Our target is a MerR family transcriptional regulator from Actinomycetes. The site we are looking at is mostly helical, with some loop and strand alongside, and the binder is an antibody Fv.

Here is the target: MASNARGVFAISVAAEMASMEIQNLRVYERRGLIQPDRTAGGTRLYSPDDVDRLRRIGDLLEEGLNLVGIRHVLALEEEVAHLRRKLGR

And here is the starting antibody: VH: QVQLVQSGAEVKKPGASVKVSCKASGYFFGPYFIHWVRQAPGQGLEWMGYIYGANGGAKYAQNFQDRVTMTRDTSISTAYMELSRLRSDDTAVYYCARGDEKSDMITNIAYWGQGTTVTVSS VL: DIVMSQSPSSLSASVGDRVTITCKSSQSLYVDFDIKNLLAWYQQKPGKSPKLLIYWASTRASGVPDRFSGSGSGTDFTLTISSLQPEDFATYYCQQVFNGYTFGQGTKLEIK

Folding the sequences together gives this model.
């Protein structure tokens, strides 16, 4: 599949892939760090990009950031990546 | 100072759509949620949904799921709410609002726009 | 959807009175991981935007006078104004912020 943004993993699988507890994924969603897809029935589905983002959250927690700081870092990283694409770097 | 400034009042006919804008200033737009809340004349507050600035991820209240679209333009720090297939009972003041940085950003709505009156009449 | 029920729908009181407004949710708003009840209280005066008073059921927002207090857990929550002031006559709303972010129907507080 070409889309790494499509939700394919249930929460338990995504949590295992990111080496995290399931309840942490729910906290990160509520705090705006991650926004998984949902089925028509409302069940969360995580994409490969979501799992990468969860791993990044884990790394930033280990560096001593709190969740507010992590949210700001992730938003800035997104902006830097966007600008680099515009500049061909 | 955090400010949210909304677009002006709108008068619409049933069946039309309305798009309300919310210009944010005084903070980095990306890592914050913008909520939309409406209030019909003489009625209480009704949550419609939110959008995340950085990626445009949105969640809608069940009652609006089929008719509401929330978007944003990060280059001008502006959120939008569009409500389609308008009915007379959509007449209300529509607010945008942002969460408080020092608490749970989704759950604690501390900064409110001035409101936009939308009137839907035959 | 989580249904929020406020009581009373209106009340009259005098300056200096102690006022209590209650809010009940159709399901628990307590989150074990956060050790928080995800409930907020707002004040709204006619023609004005709402103002956040209390979040996490009992934490006062910045700049809110200490005569406002929130209490409760799970499904039952209370806003108390310990000594009513003239500027406190307004409509008060609870909001669950657990899932779907629904508001109570409001309580109008009027001068007696």
């Amino acid at each position: 599949m070409a889309s790494n943004a499509r939700g394919v993993f249930a929460i338990s699988v995504a949590a295992e892939m990111a080496s995290m507890e399931i309840q942490n994924l729910r906290v990160y969603e509520r705090r705006g760090l991650i926004q998984p897809d949902r089925t028509a029935g409302g069940t969360r589905l995580y994409s490969p990009d979501d799992v990468d983002r969860l791993r990044r959250i884990g790394d930033l927690l280990e560096e001593g950031l709190n969740l507010v700081g992590i949210r700001h870092v992730l938003a800035l990283e997104e902006e830097v990546a966007h600008l680099r694409r515009k500049l061909g770097r | 100072q955090v400010q949210l400034v909304q677009s002006g009042a709108e008068v619409k006919k049933p069946g039309a759509s309305v798009k309300v804008s919310c210009k944010a200033s005084g903070y980095f737009f990306g890592p914050y949620f913008i909520h939309w809340v409406r209030q019909a004349p003489g009625q209480g507050l009704e949550w419609m949904g939110y959008i995340y600035g950085a990626n445009g991820g949105a969640k809608y209240a069940q009652n609006f799921q089929d008719r509401v679209t929330m978007t944003r333009d990060t280059s001008i720090s502006t959120a939008y709410m569009e409500l389609s297939r308008l009915r007379s009972d959509d007449t209300a003041v529509y607010y945008c609002a942002r969460g408080d940085e020092k608490s749970d950003m989704i759950t604690n709505i501390a900064y409110w726009g001035q409101g936009t009156t939308v009137t839907v009449s035959s | 959807d989580i249904v929020m029920s406020q009581s009373p729908s209106s009340l009259s009181a005098s300056v200096g009175d102690r006022v209590t407004i209650t809010c009940k949710s159709s399901q628990s708003l307590y989150v074990d991981f956060d050790i928080k009840n995800l409930l907020a209280w707002y004040q709204q005066k006619p023609g004005k935007s709402p103002k956040l008073l209390i979040y996490w059921a009992s934490t006062r927002a910045s700049g809110v006078p200490d005569r406002f207090s929130g209490s409760g857990s799970g499904t039952d929550f209370t806003l108390t104004i310990s000594s009513l002031q003239p500027e406190d006559f307004a409509t008060y709303y609870c909001q669950q912020v657990f899932n779907g972010y629904t508001f109570g129907q409001g309580t109008k507080l009027e001068i007696k």

Every structure and every effect on binding you will meet is computed, not measured. Numbering runs sequentially along each chain, without an antibody scheme. Binder residues are marked heavy or light, and unmarked residues belong to the target.

We begin with light N99D, in CDR-L3, where the asparagine has no steady partner on the target. Predicted affinity increases over the start, making this the current lead. The aspartate has no steady partner either, so direct contacts don't explain the gain.

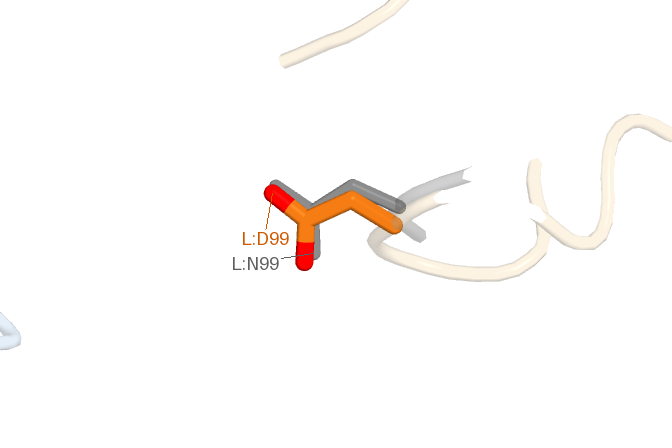
Light N99D, with the old side chain gray and the new one orange; target residues, blue in other close-ups, are too distant to draw. Here and below, any dashes link polar atoms that lie close in one sampled model; the text counts only contacts that most of the models share.

Next comes light V31E, in CDR-L1, where valine rests against R30. Computed binding goes up, and we keep the substitution. Glutamate forms a salt bridge with R30, and light F98 and light Y101 also engage that residue. Pairing the charges probably outweighs a hydrogen bond lost between heavy N55 and Q35.

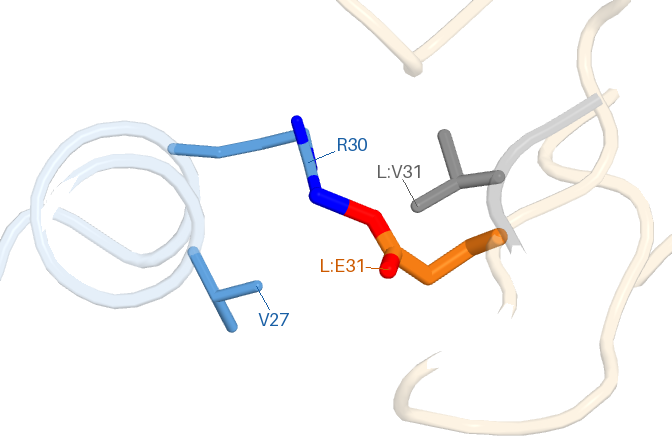
Light V31E beside target V27 and R30.

Now take heavy N108F with light Y101P. The asparagine, in CDR-H3, makes no stable contact, while the tyrosine hydrogen-bonds to the backbone of R30. The pair ranks better and is carried forward. Neither new residue holds on to the target, though light E31 gains contact with V27. We can't say which substitution helps.

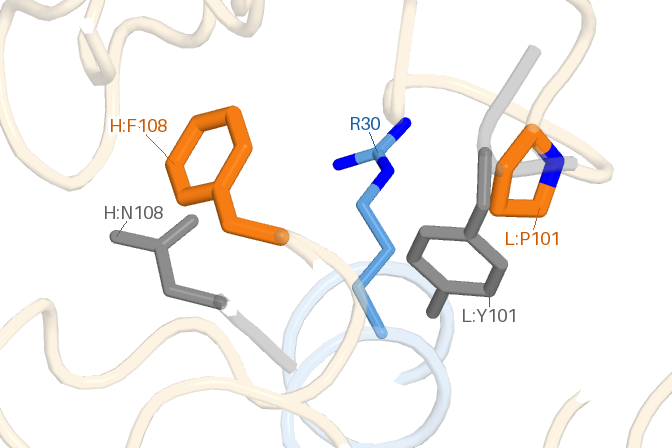
Light Y101P and heavy N108F, with target R30.

Light F33S replaces a CDR-L1 ring that lies against V27 and L67. This design is predicted to bind more weakly than the current lead. Serine only grazes Q23, N24 and V27, and is presumably too small and polar to cover the hydrophobic patch.

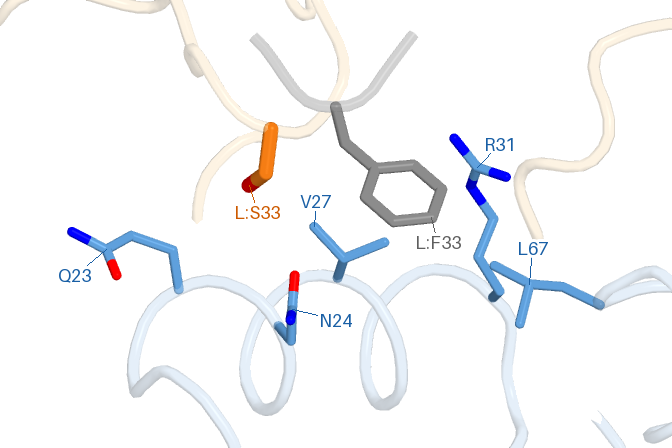
Light F33S among target Q23, N24, V27, R31 and L67.

What about heavy P31A? This CDR-H1 proline touches R71, H72 and A75, and its backbone hydrogen-bonds to R71. Computed binding is about level, so proline stays. Alanine keeps the hydrogen bond and the H72 contact, which may be all this position needs.

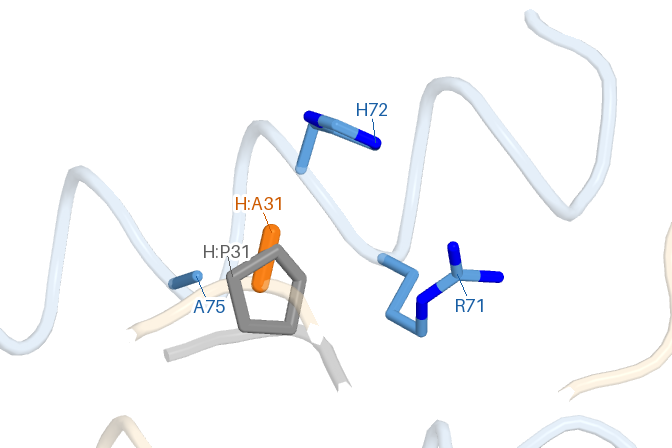
Heavy P31A with target R71, H72 and A75.

Light L38I and light F98W arrive together. The leucine brushes R30, while the phenylalanine leans on it and adds a backbone hydrogen bond. Predicted affinity decreases, and both are dropped. Each new side chain sits against R30, but the hydrogen bond is gone. Perhaps the larger ring shifts the backbone, though isoleucine could also be responsible.

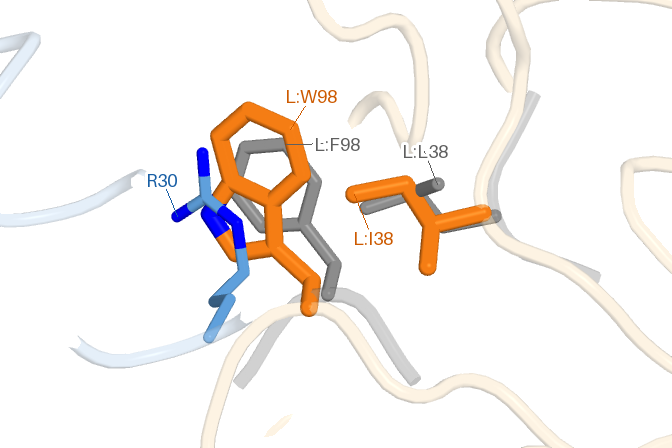
Light F98W and light L38I around target R30.

The next design combines heavy F28T with light E31D. The phenylalanine covers A75 and L76; the glutamate touches V27 and forms salt bridges with R30 and R31. This is expected to be a weaker binder, so we set it aside. Threonine makes no lasting contact, and the shorter aspartate reaches only R30. Lost hydrophobic cover, lost charge pairing or both could account for it.

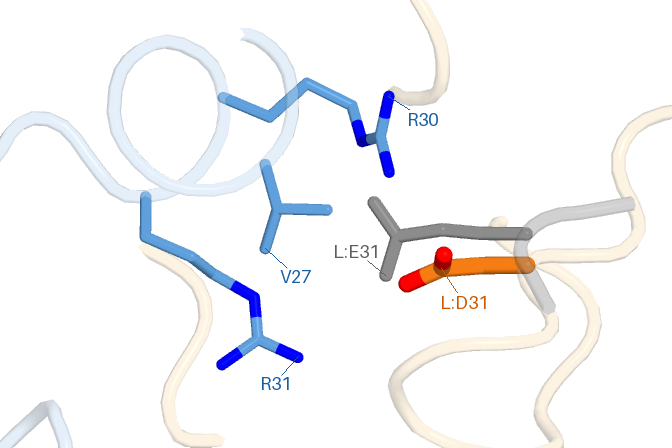
Light E31D with target V27, R30 and R31.

In CDR-H3, heavy T107Y replaces a threonine that just skims R30. The ranking hardly moves, and the current lead stands. Tyrosine finds no steady partner, and changes nearby may cancel: heavy D104 gains a salt bridge to R71 as light E31 loses its bridge to R31.

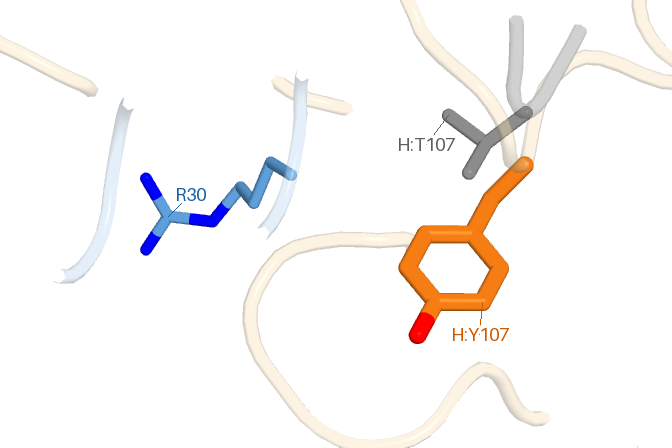
Heavy T107Y near target R30.

Next door, heavy I106P changes an isoleucine lying against R31 and R71. Predicted affinity is essentially unchanged, and we keep isoleucine. Proline retains only the R31 contact, suggesting that touching R71 from here adds little.

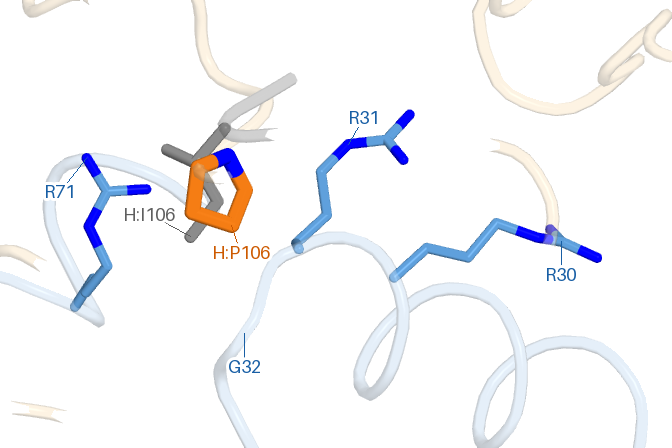
Heavy I106P with target R30, R31, G32 and R71.

Consider heavy Y32V together with light D34E. The tyrosine rests on H72, and the aspartate forms a salt bridge with R31. Computed binding goes down sharply, and the pair is discarded. Glutamate preserves that bridge, but valine loses H72. Heavy F28 also lets go of L76, and heavy M105 and light E31 lose their hold on R31. The disturbance seems to spread across both chains, and we can't assign it to one substitution.

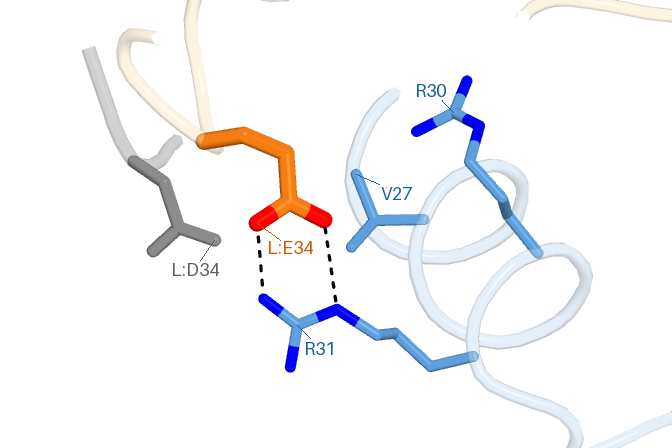
Light D34E beside target V27, R30 and R31.

Heavy G30L puts a side chain on a CDR-H1 glycine that scarcely reaches A75. The design is predicted to bind more tightly and becomes the current lead. Leucine settles against E79, and heavy N55 now meets E78. The likely benefit is extra surface buried along this helix.

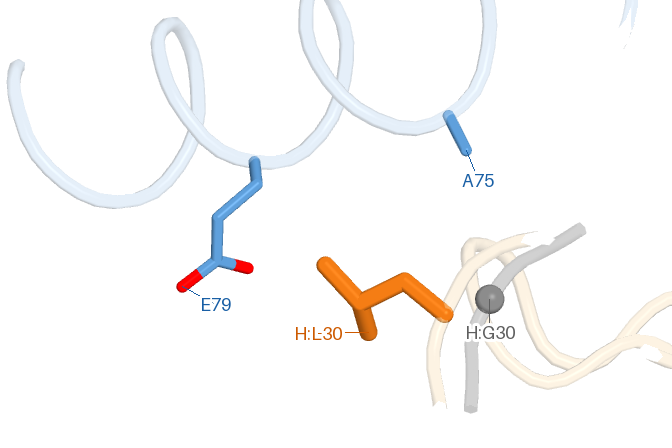
Heavy G30L with target A75 and E79.

Then we have heavy Y52R with light I35N. The CDR-H2 tyrosine lies against R71 and hydrogen-bonds to its backbone; the isoleucine has no regular target contact. Predicted affinity increases, so both join the current lead. Arginine forms a salt bridge with E78, although it also approaches the positive R53, and asparagine stays unengaged. The bridge is a tempting explanation, but this pair doesn't isolate it.

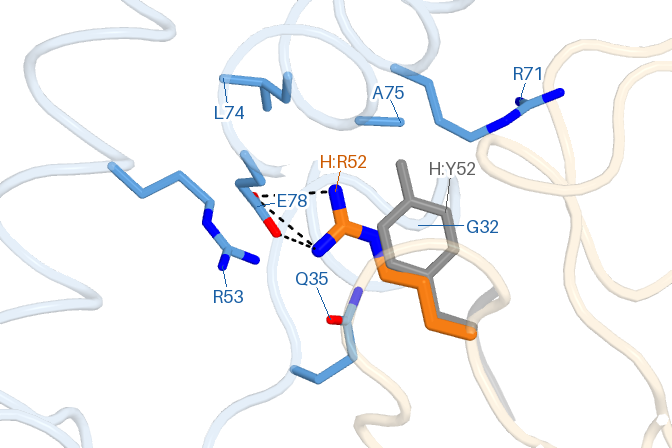
Heavy Y52R amid target residues including R53, R71 and E78.

Heavy F33Y and light F33Y each add a hydroxyl to a ring. The heavy ring touches G32 and Q35, the light ring V27 and L67. The design ranks about the same, and both phenylalanines stay. The tyrosines preserve those contacts, and the heavy one adds a hydrogen bond to the G32 backbone. Apparently the rings do most of the work.

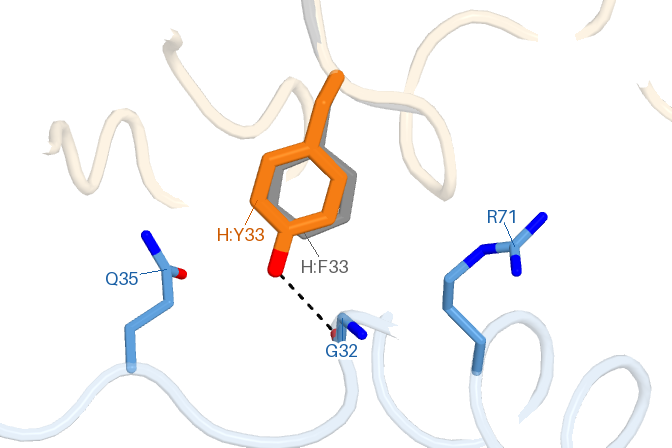
Heavy F33Y with target G32, Q35 and R71.

Heavy R52S removes the arginine that pairs with E78 and sits near R53. Computed binding holds roughly steady, leaving the current lead in place. Serine only brushes Q35, while heavy N55 picks up Q35 and E78. So the salt bridge looks dispensable, perhaps because those contacts and relief from R53 repulsion compensate.

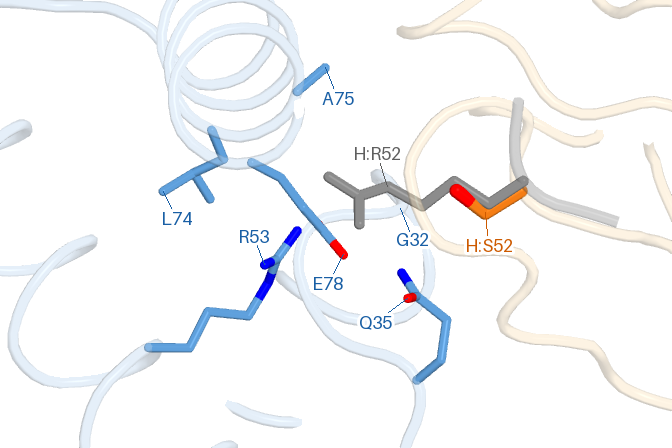
Heavy R52S amid target residues including Q35, R53 and E78.

Now pair heavy Y32N with light F98L, replacing the rings that lie on H72 and R30, respectively. This design ranks worse and is not kept. Leucine maintains both the packing and the backbone hydrogen bond with R30, whereas asparagine leaves H72 and merely grazes R71. That points toward the lost tyrosine, without proving it.

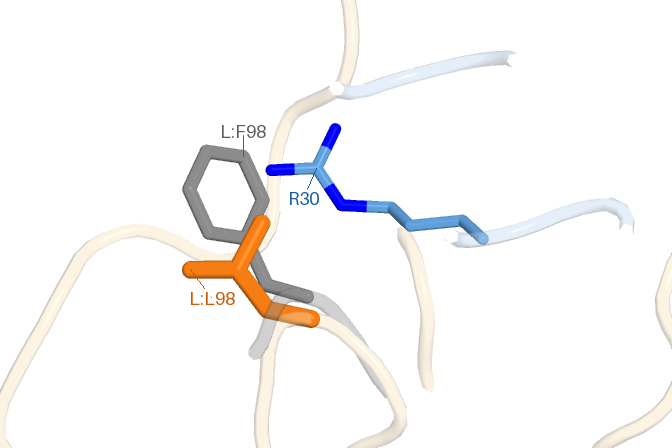
Light F98L against target R30.

Light V97W enlarges a CDR-L3 valine that makes glancing contact with R30. Predicted affinity decreases, so valine remains. Tryptophan hydrogen-bonds to the R30 backbone, but heavy M105 loses its contact with that residue. The bulky ring may be crowding its neighbors.

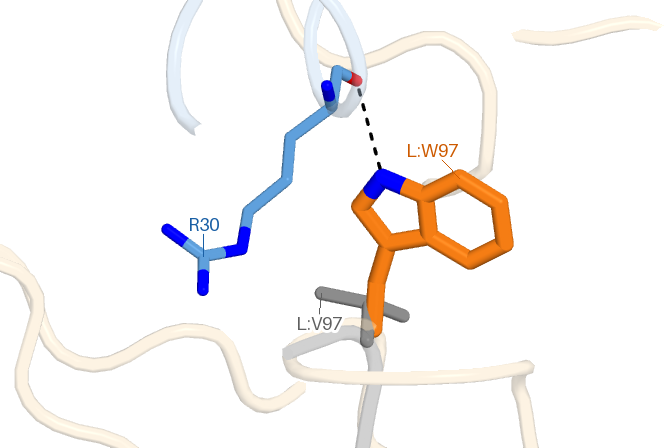
Light V97W beside target R30.

Heavy R52D reverses the charge of the arginine that bridges to E78 near R53. The result is expected to be a weaker binder, and arginine stays. Aspartate touches Q35 and hydrogen-bonds to it. Since serine gives up the bridge at no clear cost, the likelier problem is placing an acid in the vicinity of E78.

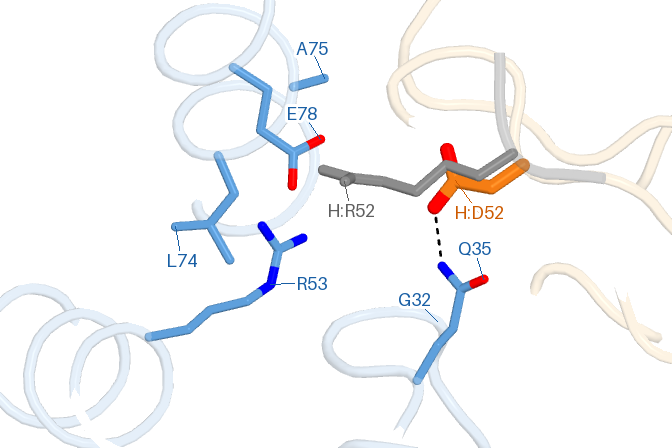
Heavy R52D amid target residues including Q35, R53 and E78.

Heavy D104A trims a CDR-H3 aspartate that lies against R31 and forms a salt bridge with it. Computed binding barely changes, and we retain aspartate. Alanine only skims R31 and V68. Possibly the bridge earns little more than it costs to strip water from the charges.

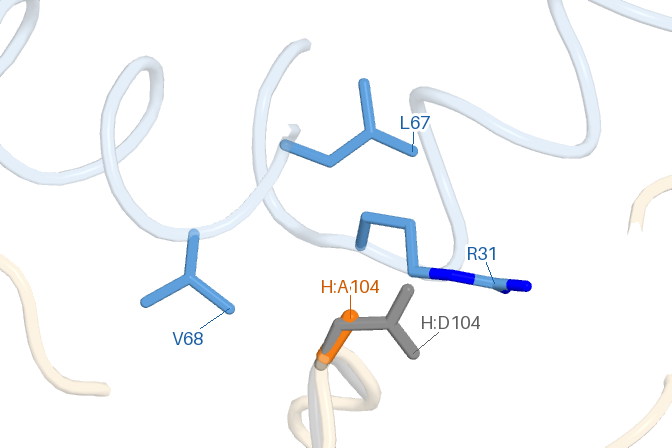
Heavy D104A with target R31, L67 and V68.

The best design of the series therefore carries heavy G30L, heavy Y52R and heavy N108F, along with light V31E, light I35N, light N99D and light Y101P. It ranks far better than the start, and its interface is predicted with confidence.

Here is its sequence: VH: QVQLVQSGAEVKKPGASVKVSCKASGYFFLPYFIHWVRQAPGQGLEWMGYIRGANGGAKYAQNFQDRVTMTRDTSISTAYMELSRLRSDDTAVYYCARGDEKSDMITFIAYWGQGTTVTVSS VL: DIVMSQSPSSLSASVGDRVTITCKSSQSLYEDFDNKNLLAWYQQKPGKSPKLLIYWASTRASGVPDRFSGSGSGTDFTLTISSLQPEDFATYYCQQVFDGPTFGQGTKLEIK

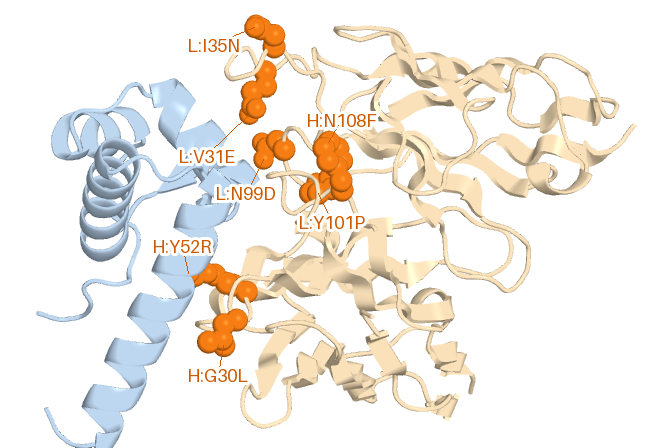
The whole final complex, with the target pale blue, the binder pale orange and side chains that differ from the start as orange spheres.

So what does this target want? The predictions favor acids facing its arginines: a glutamate at light 31, long enough to reach both R30 and R31, and an aspartate at light 99, which pairs with R38 and R44 in the final model. They also favor hydrophobic cover, with an aromatic ring at light 33 over V27 and L67 and a leucine at heavy 30 against E79. Paired substitutions suggest, less firmly, keeping rings at heavy 28 and heavy 32 for L76 and H72, and preserving the backbone hydrogen bond from light F98 to R30.

Not every salt bridge matters to predicted affinity, since those from heavy R52 and heavy D104 can each go with little effect. What the predictions advise against is a small polar residue at light 33, a bulky ring at light 97 and a negative charge at heavy 52.